# Redesigning a nanobody against a YCII-related protein

The target is a YCII-related domain-containing protein from Sordariomycetes: MPGQNDFLVQIPDQENALQKRMANIGAHLAHNKPLLEQGTLILSGPTLTRHPDTPAEGLSITGSVLILRTGTEEEVRRMLAKDPLAKVGVWNMDRVTVTPYRCGLWRPY

The starting nanobody, numbered sequentially along its chain, is: QVQLQESGGGLVQAGGSLRLSCAASGTINYILMTGWYRQAPGKERELVASINLGGITDYADSVKGRFTISRDNAKNTVYLQMNSLKPEDTAVYYCAVRAIVSLDRLTWGDYWGQGTQVTVSS

Computed backbone of the complex, before any changes:
Amino acid sequence: MPGQNDFLVQIPDQENALQKRMANIGAHLAHNKPLLEQGTLILSGPTLTRHPDTPAEGLSITGSVLILRTGTEEEVRRMLAKDPLAKVGVWNMDRVTVTPYRCGLWRPY
Amino acid sequence: QVQLQESGGGLVQAGGSLRLSCAASGTINYILMTGWYRQAPGKERELVASINLGGITDYADSVKGRFTISRDNAKNTVYLQMNSLKPEDTAVYYCAVRAIVSLDRLTWGDYWGQGTQVTVSS
């Protein structure tokens, strides 16, 4: 759509949020599926303290990074507030950063 | 653990069609992305097509308009329809998934199938 902008979003998790994140990851994915379909969500994934040493090691998640394509930062913040991870208190919404961004080079998975 | 089984490969004449299938089994909570890759002798493995959780597809330029990726979520199966095949499509085709396979530790992994040979004769 004309008038669309990219925004880089960084969101730390609340302390001790991992159990709650695990319980709500399904709802989070279901919420984001239509955003992917619409082209609004460009990229999403967890941030980590470190990469795991083995495939069986669980992820040491510290938060999330997203790239959202929409019109304004206010729209970004409204979208984030509706995410199950925001609603149940996994994301620390007081520490969200939203940075204007321009997607340059990118390779799909 | 996740296991991927490709099928549908074989020998086909140029201009023909094949449909590859990738069936996923084992303990899978969520599949985030599925891709088809190929590797011809003496060449590096290349991405051919992918489909993500939202149904967004992407294709290598060399196959656009000829190949179609699709999925059947009820069967945990992803397909690659290959039409108008050319000798340069000859390769071993692999499926790969990025999946969440344990909710109690939130284990994420990339898993690969063993591959299926596609040979296109001129």
């Amino acid at each position: 759509m004309p008038g669309q902008n990219d925004f880089l979003v960084q969101i730390p998790d609340q302390e001790n949020a991992l159990q709650k994140r695990m319980a709500n990851i399904g709802a989070h994915l279901a919420h984001n599926k239509p955003l992917l379909e619409q082209g609004t969500l460009i990229l999403s994934g967890p941030t980590l303290t470190r990469h795991p040493d083995t495939p069986a090691e669980g992820l040491s998640i510290t938060g999330s990074v997203l790239i959202l394509r929409t019109g304004t930062e206010e729209e970004v913040r409204r979208m984030l507030a509706k995410d199950p991870l925001a609603k149940v208190g996994v994301w620390n919404m007081d520490r969200v950063t939203v940075t204007p961004y321009r997607c340059g080079l990118w390779r799909p998975y | 653990q996740v296991q991927l089984q490709e099928s549908g490969g074989g020998l086909v004449q140029a201009g023909g069609s094949l449909r590859l299938s990738c069936a996923a089994s084992g303990t899978i909570n969520y599949i985030l992305m599925t891709g088809w890759y190929r590797q011809a002798p003496g060449k590096e493995r290349e991405l051919v097509a992918s489909i993500n959780l939202g149904g967004i597809t992407d294709y290598a330029d060399s196959v656009k308009g000829r190949f179609t990726i699709s999925r059947d979520n009820a069967k945990n199966t992803v397909y690659l329809q290959m039409n108008s095949l050319k000798p340069e499509d000859t390769a071993v085709y692999y499926c790969a998934v990025r999946a969440i396979v344990s909710l109690d530790r939130l284990t994420w992994g990339d898993y690969w199938g063993q591959g299926t040979q596609v040979t296109v004769s001129s």

Every structure and binding effect here is a model's prediction, and none has been measured.

## Tyr30→Arg/Ile56→Leu/Ile100→Val/Leu103→Ile

What happens when the binder's CDR1 trades an aromatic ring for a charge, alongside three conservative replacements? The mutant scores far below the starting design, which remains the parent sequence. Tyr30 originally lies against target Gly26 and Leu29, a surface that may suit a flat ring better than arginine. The model cannot place the mutant reliably, however, and any of the replacements could be responsible.

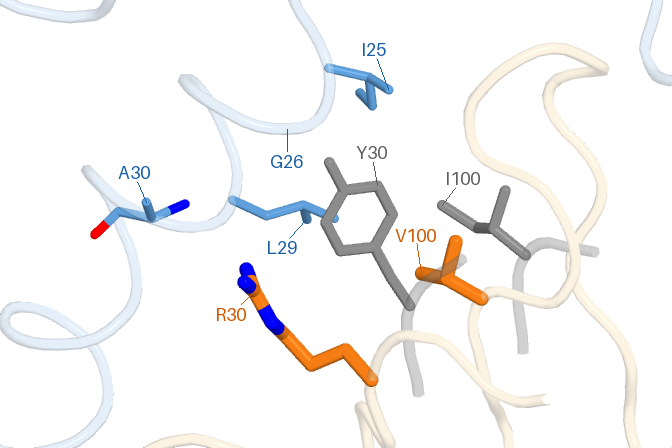
Tyr30→Arg and Ile100→Val near target Ile25, Gly26 and Leu29, with old side chains gray, new ones orange and target residues blue. Each close-up shows one of several predicted models, with close polar atoms joined by dashes; some don't hold up in repeat predictions, and the text doesn't count them.

## Leu53→Lys/Gly54→Val/Leu103→Met/Asp110→Leu

Can CDR2 take a lysine and a valine while CDR3 changes twice? Predicted affinity falls steeply, and no dependable pose emerges. The parent's Leu53 rests on target Leu29 and Leu36, so lysine would bring charge to a greasy patch. Valine may also crowd the spot where Gly54 skims target Lys33, Leu36 and Glu37.

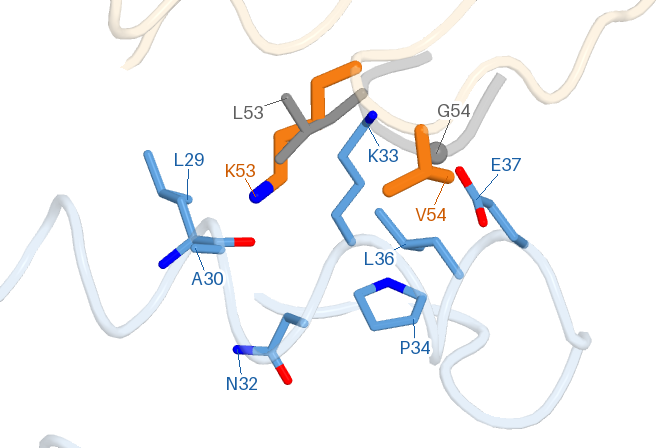
Leu53→Lys and Gly54→Val, overlaid on the parent's pose, near target Leu29, Lys33, Leu36 and Glu37.

## Asn29→Ser/Leu103→Thr

How do smaller polar residues fare in CDR1 and CDR3? This mutant is more likely to bind, by the model, and becomes the parent sequence. Binder position 29 makes no lasting contact either way, and Thr103 only grazes target Met22. The gains lie elsewhere: binder Tyr30 and Ile100 settle against target Ile25, and Arg105 against target Gly58, although Leu106 leaves target Ile61. The loops may simply seat better.

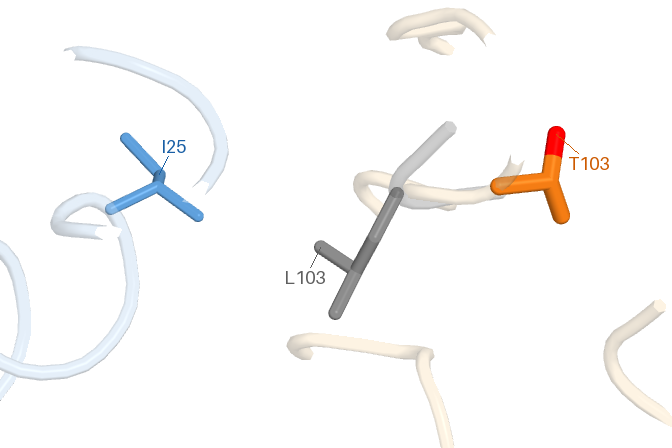
Leu103→Thr beside target Ile25.

## Leu106→Met/Trp108→Asp

What about methionine and an acid in place of two hydrophobic CDR3 residues? The pair is computed to be unfavorable. Met106 keeps the backbone hydrogen bond to target Leu59 and extends its reach from target Met22 to Arg21, Ile25 and Ile61. But Asp108 touches only Leu59, where tryptophan also covers target Pro46, and binder Thr107 loses target Ala56. Losing the broad ring plausibly outweighs what methionine adds.

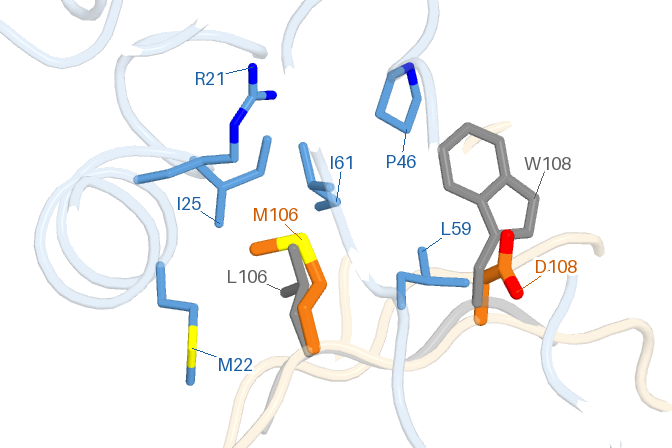
Leu106→Met and Trp108→Asp among target Arg21, Met22, Ile25, Pro46, Leu59 and Ile61.

## Met33→Ala/Ile56→Arg/Ala96→Phe/Arg98→Lys

Does it help to trim CDR1, add a charge to CDR2 and put a ring in CDR3? Predicted affinity rises, and all four replacements are carried forward. Ala33, Phe96 and Lys98 all meet the target's terminal Tyr109. Binder Ser50 and Asn52 join them, and framework Tyr37 hydrogen-bonds to its backbone. Arg56, meanwhile, reaches target Trp106. Shrinking position 33 while enlarging 96 may shape a better pocket for the tyrosine, though neither is tested alone.

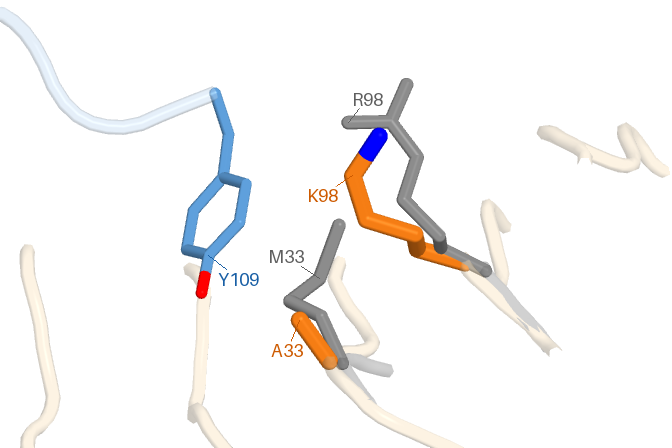
Met33→Ala and Arg98→Lys around target Tyr109.

## Asp58→Asn/Arg105→Thr

Can the binder spare one charge from CDR2 and another from CDR3? The mutant scores well below the parent sequence. Asn58 still touches target Pro108, but the short Thr105 gives up target Gly58 and merely brushes Met22. Binder Asn52 also loses target Tyr109. Lost reach at 105 is one possible cause, and the missing charge at 58 another.

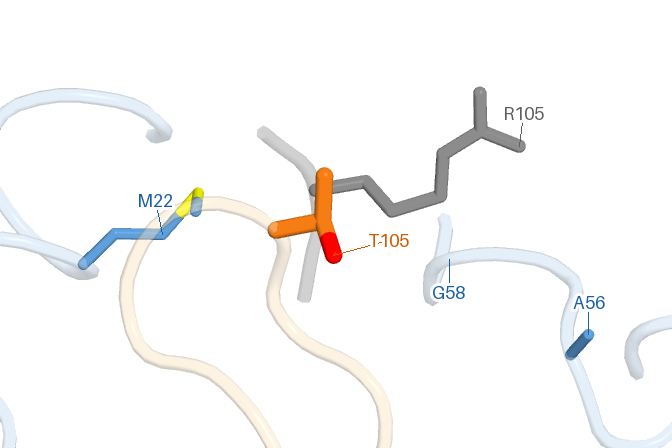
Arg105→Thr near target Met22, Ala56 and Gly58.

## Ser50→Met/Arg105→Trp

Would large hydrophobic residues suit CDR2 and CDR3? By the model, this mutant is far less likely to bind, and its placement is uncertain. In the parent, Ser50 borders target Tyr109 and Arg105 lies on target Gly58. A rigid tryptophan may not fit where flexible arginine does, but the pair cannot be separated here.

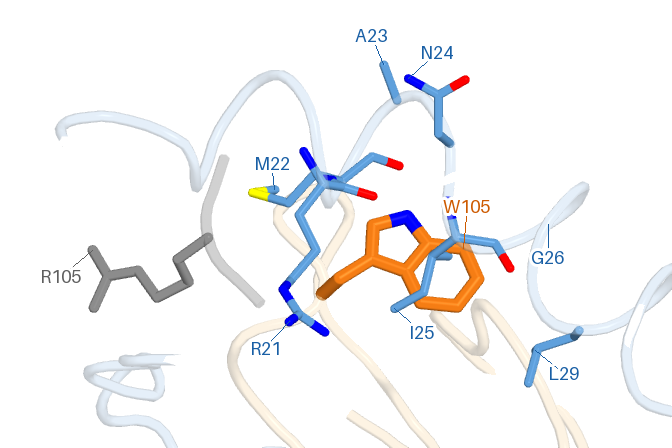
Arg105→Trp, overlaid on the parent's pose, near target Arg21, Met22, Ile25 and Leu29.

## Ala33→Asn/Leu53→Ile/Phe96→Tyr/Thr107→His

How does the binder take more polar groups, plus an isomer of leucine? The set is computed to be strongly unfavorable, with no trustworthy pose. Asn33 and Tyr96 would add bulk and polarity around target Tyr109. Isoleucine, branching nearer the backbone, might also spoil Leu53's fit against target Leu29, Lys33 and Leu36.

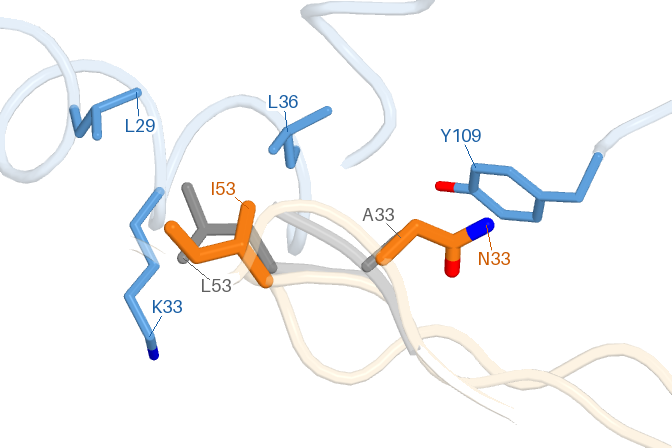
Leu53→Ile and Ala33→Asn, overlaid on the parent's pose, with target Leu29, Lys33, Leu36 and Tyr109.

## Tyr30→Val/Ala33→Pro/Phe96→Tyr/Thr107→Val

What if Tyr96 comes with two valines and a CDR1 proline? Predicted affinity drops sharply, and the model settles on no clear complex. Valine probably cannot span target Ile25, Gly26 and Leu29 as Tyr30 does, while proline could distort the binder's backbone beside target Tyr109.

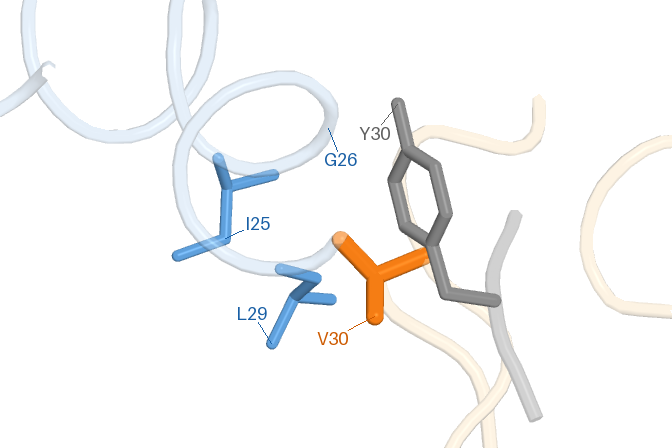
Tyr30→Val against target Ile25, Gly26 and Leu29.

## Ala33→Ser/Asn52→Ile/Gly54→Ser/Phe96→Leu

Do two small serines and two aliphatic side chains make a useful combination? The mutant scores far below the parent sequence and lacks a reliable pose. Binder positions 33, 52 and 96 all line the pocket for target Tyr109, so their combined change may disrupt it. Removing Gly54 could also strain CDR2.

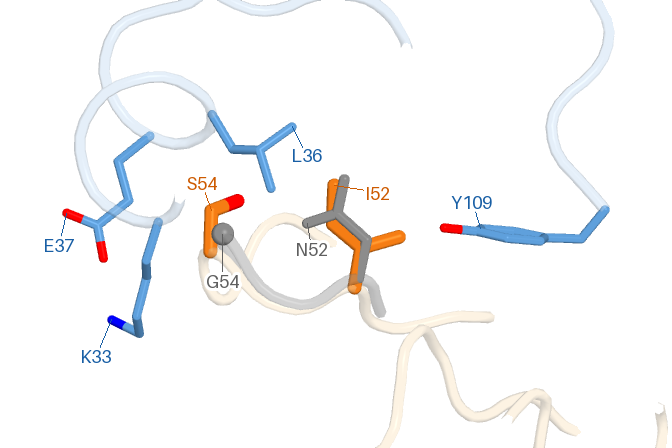
Gly54→Ser and Asn52→Ile, overlaid on the parent's pose, with target Lys33, Leu36, Glu37 and Tyr109.

## Ala33→Glu/Asp110→Arg

What follows from an acid in CDR1 and a charge reversal in CDR3? Binding becomes much less likely, by the model. Both new residues touch target Tyr109, which Asp110 does not, yet binder Ser50 and Asn52 lose it. The long charged side chains may displace the tyrosine from its pocket, so a new contact need not be a gain.

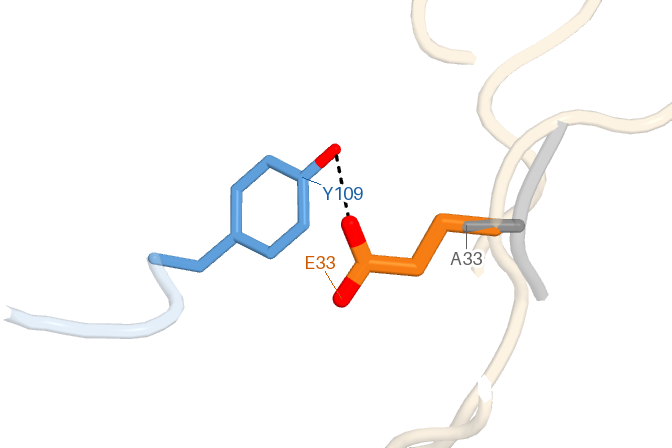
Ala33→Glu beside target Tyr109.

## Ser102→Leu/Arg105→Lys

How about a leucine in CDR3, with one basic residue exchanged for another? The pair is computed to be favorable, giving a new parent sequence. Ser102 hardly reaches target Met22, whereas Leu102 nestles against both Met22 and Ile25. Lys105 keeps target Gly58, and binder Leu106 regains target Ile61. Better coverage of the hydrophobic helix face is the likeliest explanation.

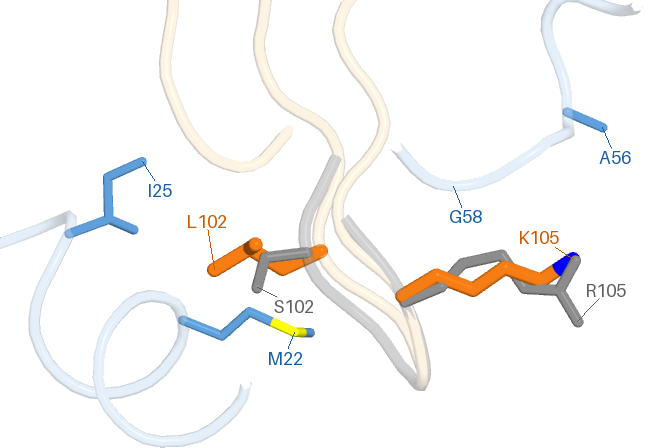
Arg105→Lys and Ser102→Leu with target Met22, Ile25, Ala56 and Gly58.

## Leu53→Val/Phe96→Tyr/Lys105→Val/Thr107→Ser

Can three binder side chains shrink while Phe96 gains a hydroxyl? Predicted affinity falls a long way, with no convincing pose. Shortening threatens Leu53's hold on the target helix, Lys105's on target Gly58 and Thr107's on target Ala56. Tyr96 again appears in a poorly scoring mutant, though never by itself.

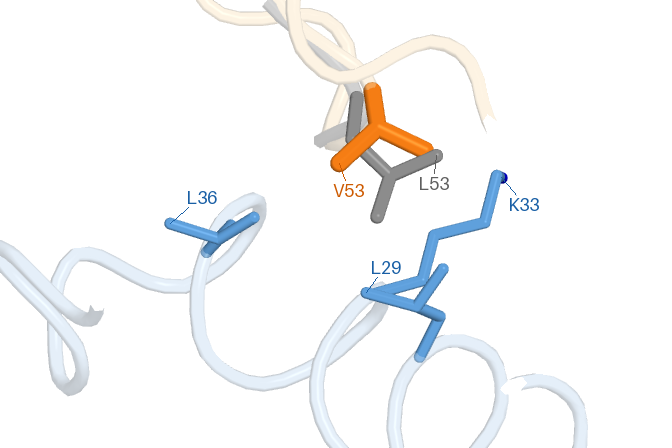
Leu53→Val, overlaid on the parent's pose, near target Leu29, Lys33 and Leu36.

## Tyr30→Phe/Ser50→Met/Arg56→Val/Lys105→Gln

What comes of removing two positive charges and two hydroxyls? The mutant scores about level with the parent sequence, which is kept. Phe30 covers the same target residues as tyrosine, suggesting that the ring is what matters. Gln105 stays on target Gly58 and hydrogen-bonds to its backbone. Val56 grazes target Leu36, where arginine has no lasting contact. Met50 touches target Tyr109, though binder Lys98 lets go. Tolerance of Met50 here makes Trp105 the likelier cause of the earlier drop.

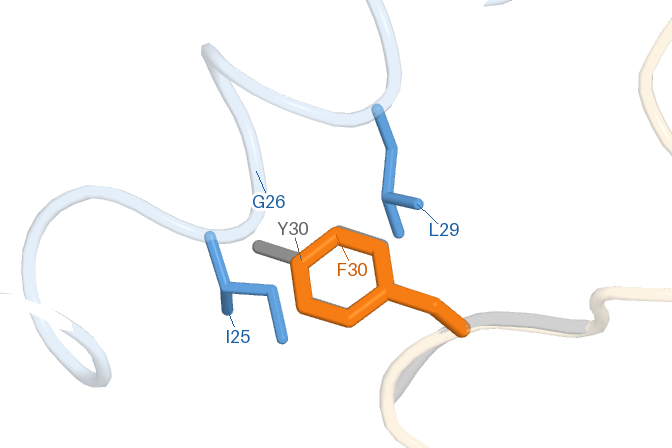
Tyr30→Phe against target Ile25, Gly26 and Leu29.

## Leu32→Arg/Phe96→Ile/Asp104→Tyr/Lys105→His

Is there room for a CDR1 arginine and three CDR3 replacements? The combination is computed to be highly unfavorable, and its pose is unresolved. Arg32 would put charge where leucine meets target Leu29, Ile96 removes a ring from beside target Tyr109, and His105 shortens the side chain facing target Gly58. Any of these could contribute.

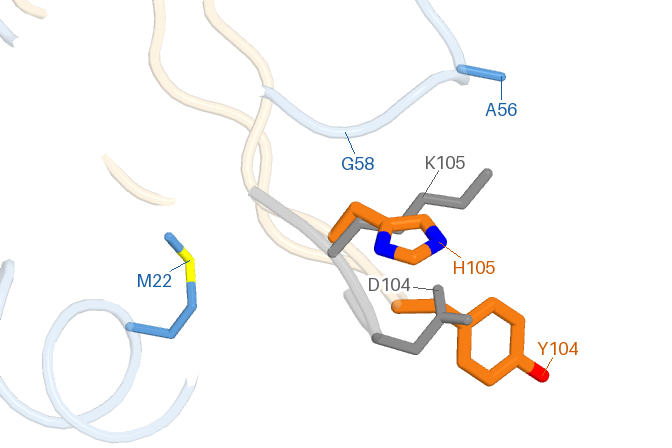
Lys105→His and Asp104→Tyr near target Met22, Ala56 and Gly58.

## Ser50→Pro/Leu53→Val

How does CDR2 respond to a proline and a shorter hydrophobic residue? The mutant is less likely to bind, by the model. Val53 retains target Lys33 but loses Leu29 and Leu36. Pro50 still touches target Tyr109, yet binder Tyr37's hydrogen bond and Lys98's contact with that residue disappear. Both patches seem to suffer.

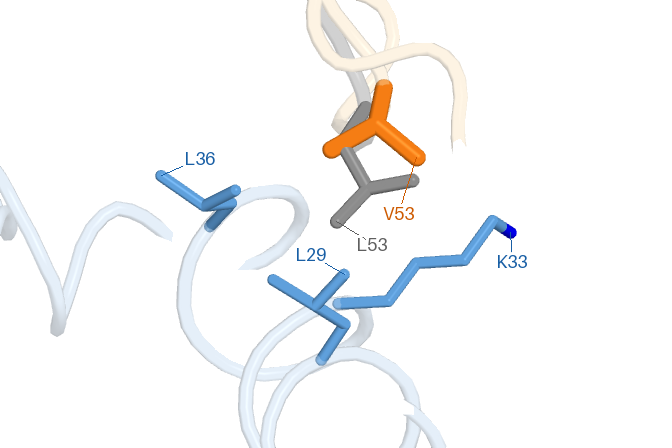
Leu53→Val near target Leu29, Lys33 and Leu36.

## The resulting design and what the predictions favor

The best design carries Asn29→Ser/Met33→Ala/Ile56→Arg/Ala96→Phe/Arg98→Lys/Ser102→Leu/Leu103→Thr/Arg105→Lys. It scores far above the start, with a confidently modelled interface.

Its sequence is: QVQLQESGGGLVQAGGSLRLSCAASGTISYILATGWYRQAPGKERELVASINLGGRTDYADSVKGRFTISRDNAKNTVYLQMNSLKPEDTAVYYCFVKAIVLTDKLTWGDYWGQGTQVTVSS

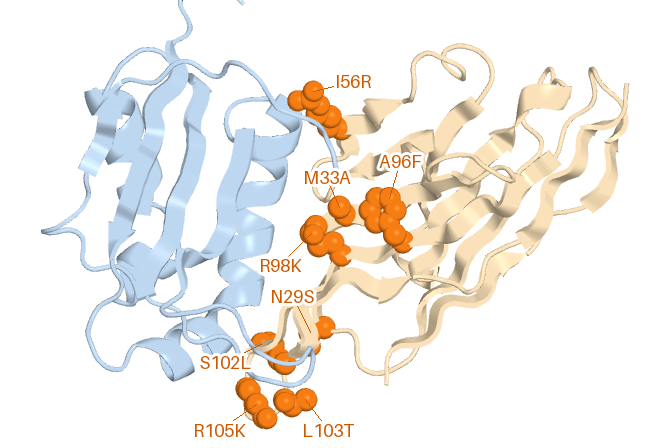
The whole final complex, with the target pale blue, the binder pale orange and side chains that differ from the start as orange spheres.

Along the target's helical face, from Met22 to Leu36, the predictions favor hydrophobic cover: an aromatic ring at binder position 30, leucines at 32, 53 and 102, and isoleucine at 100.

Around target Tyr109, they favor a pocket made of small Ala33 and aromatic Phe96, bordered by binder Ser50, Asn52 and Lys98, with a hydrogen bond from Tyr37.

Against target Pro46 and the loop from Ala56 to Ile61, they favor the binder's broad Trp108, the backbone hydrogen bond at 106, and a long, flexible, polar side chain at 105, such as lysine, arginine or glutamine.

The changes to avoid appear to be charge on the hydrophobic patches, crowding of the tyrosine pocket, shortening at binder position 53, and short or ring-bearing residues at 105. Because every mutant combines replacements, these preferences remain inferences.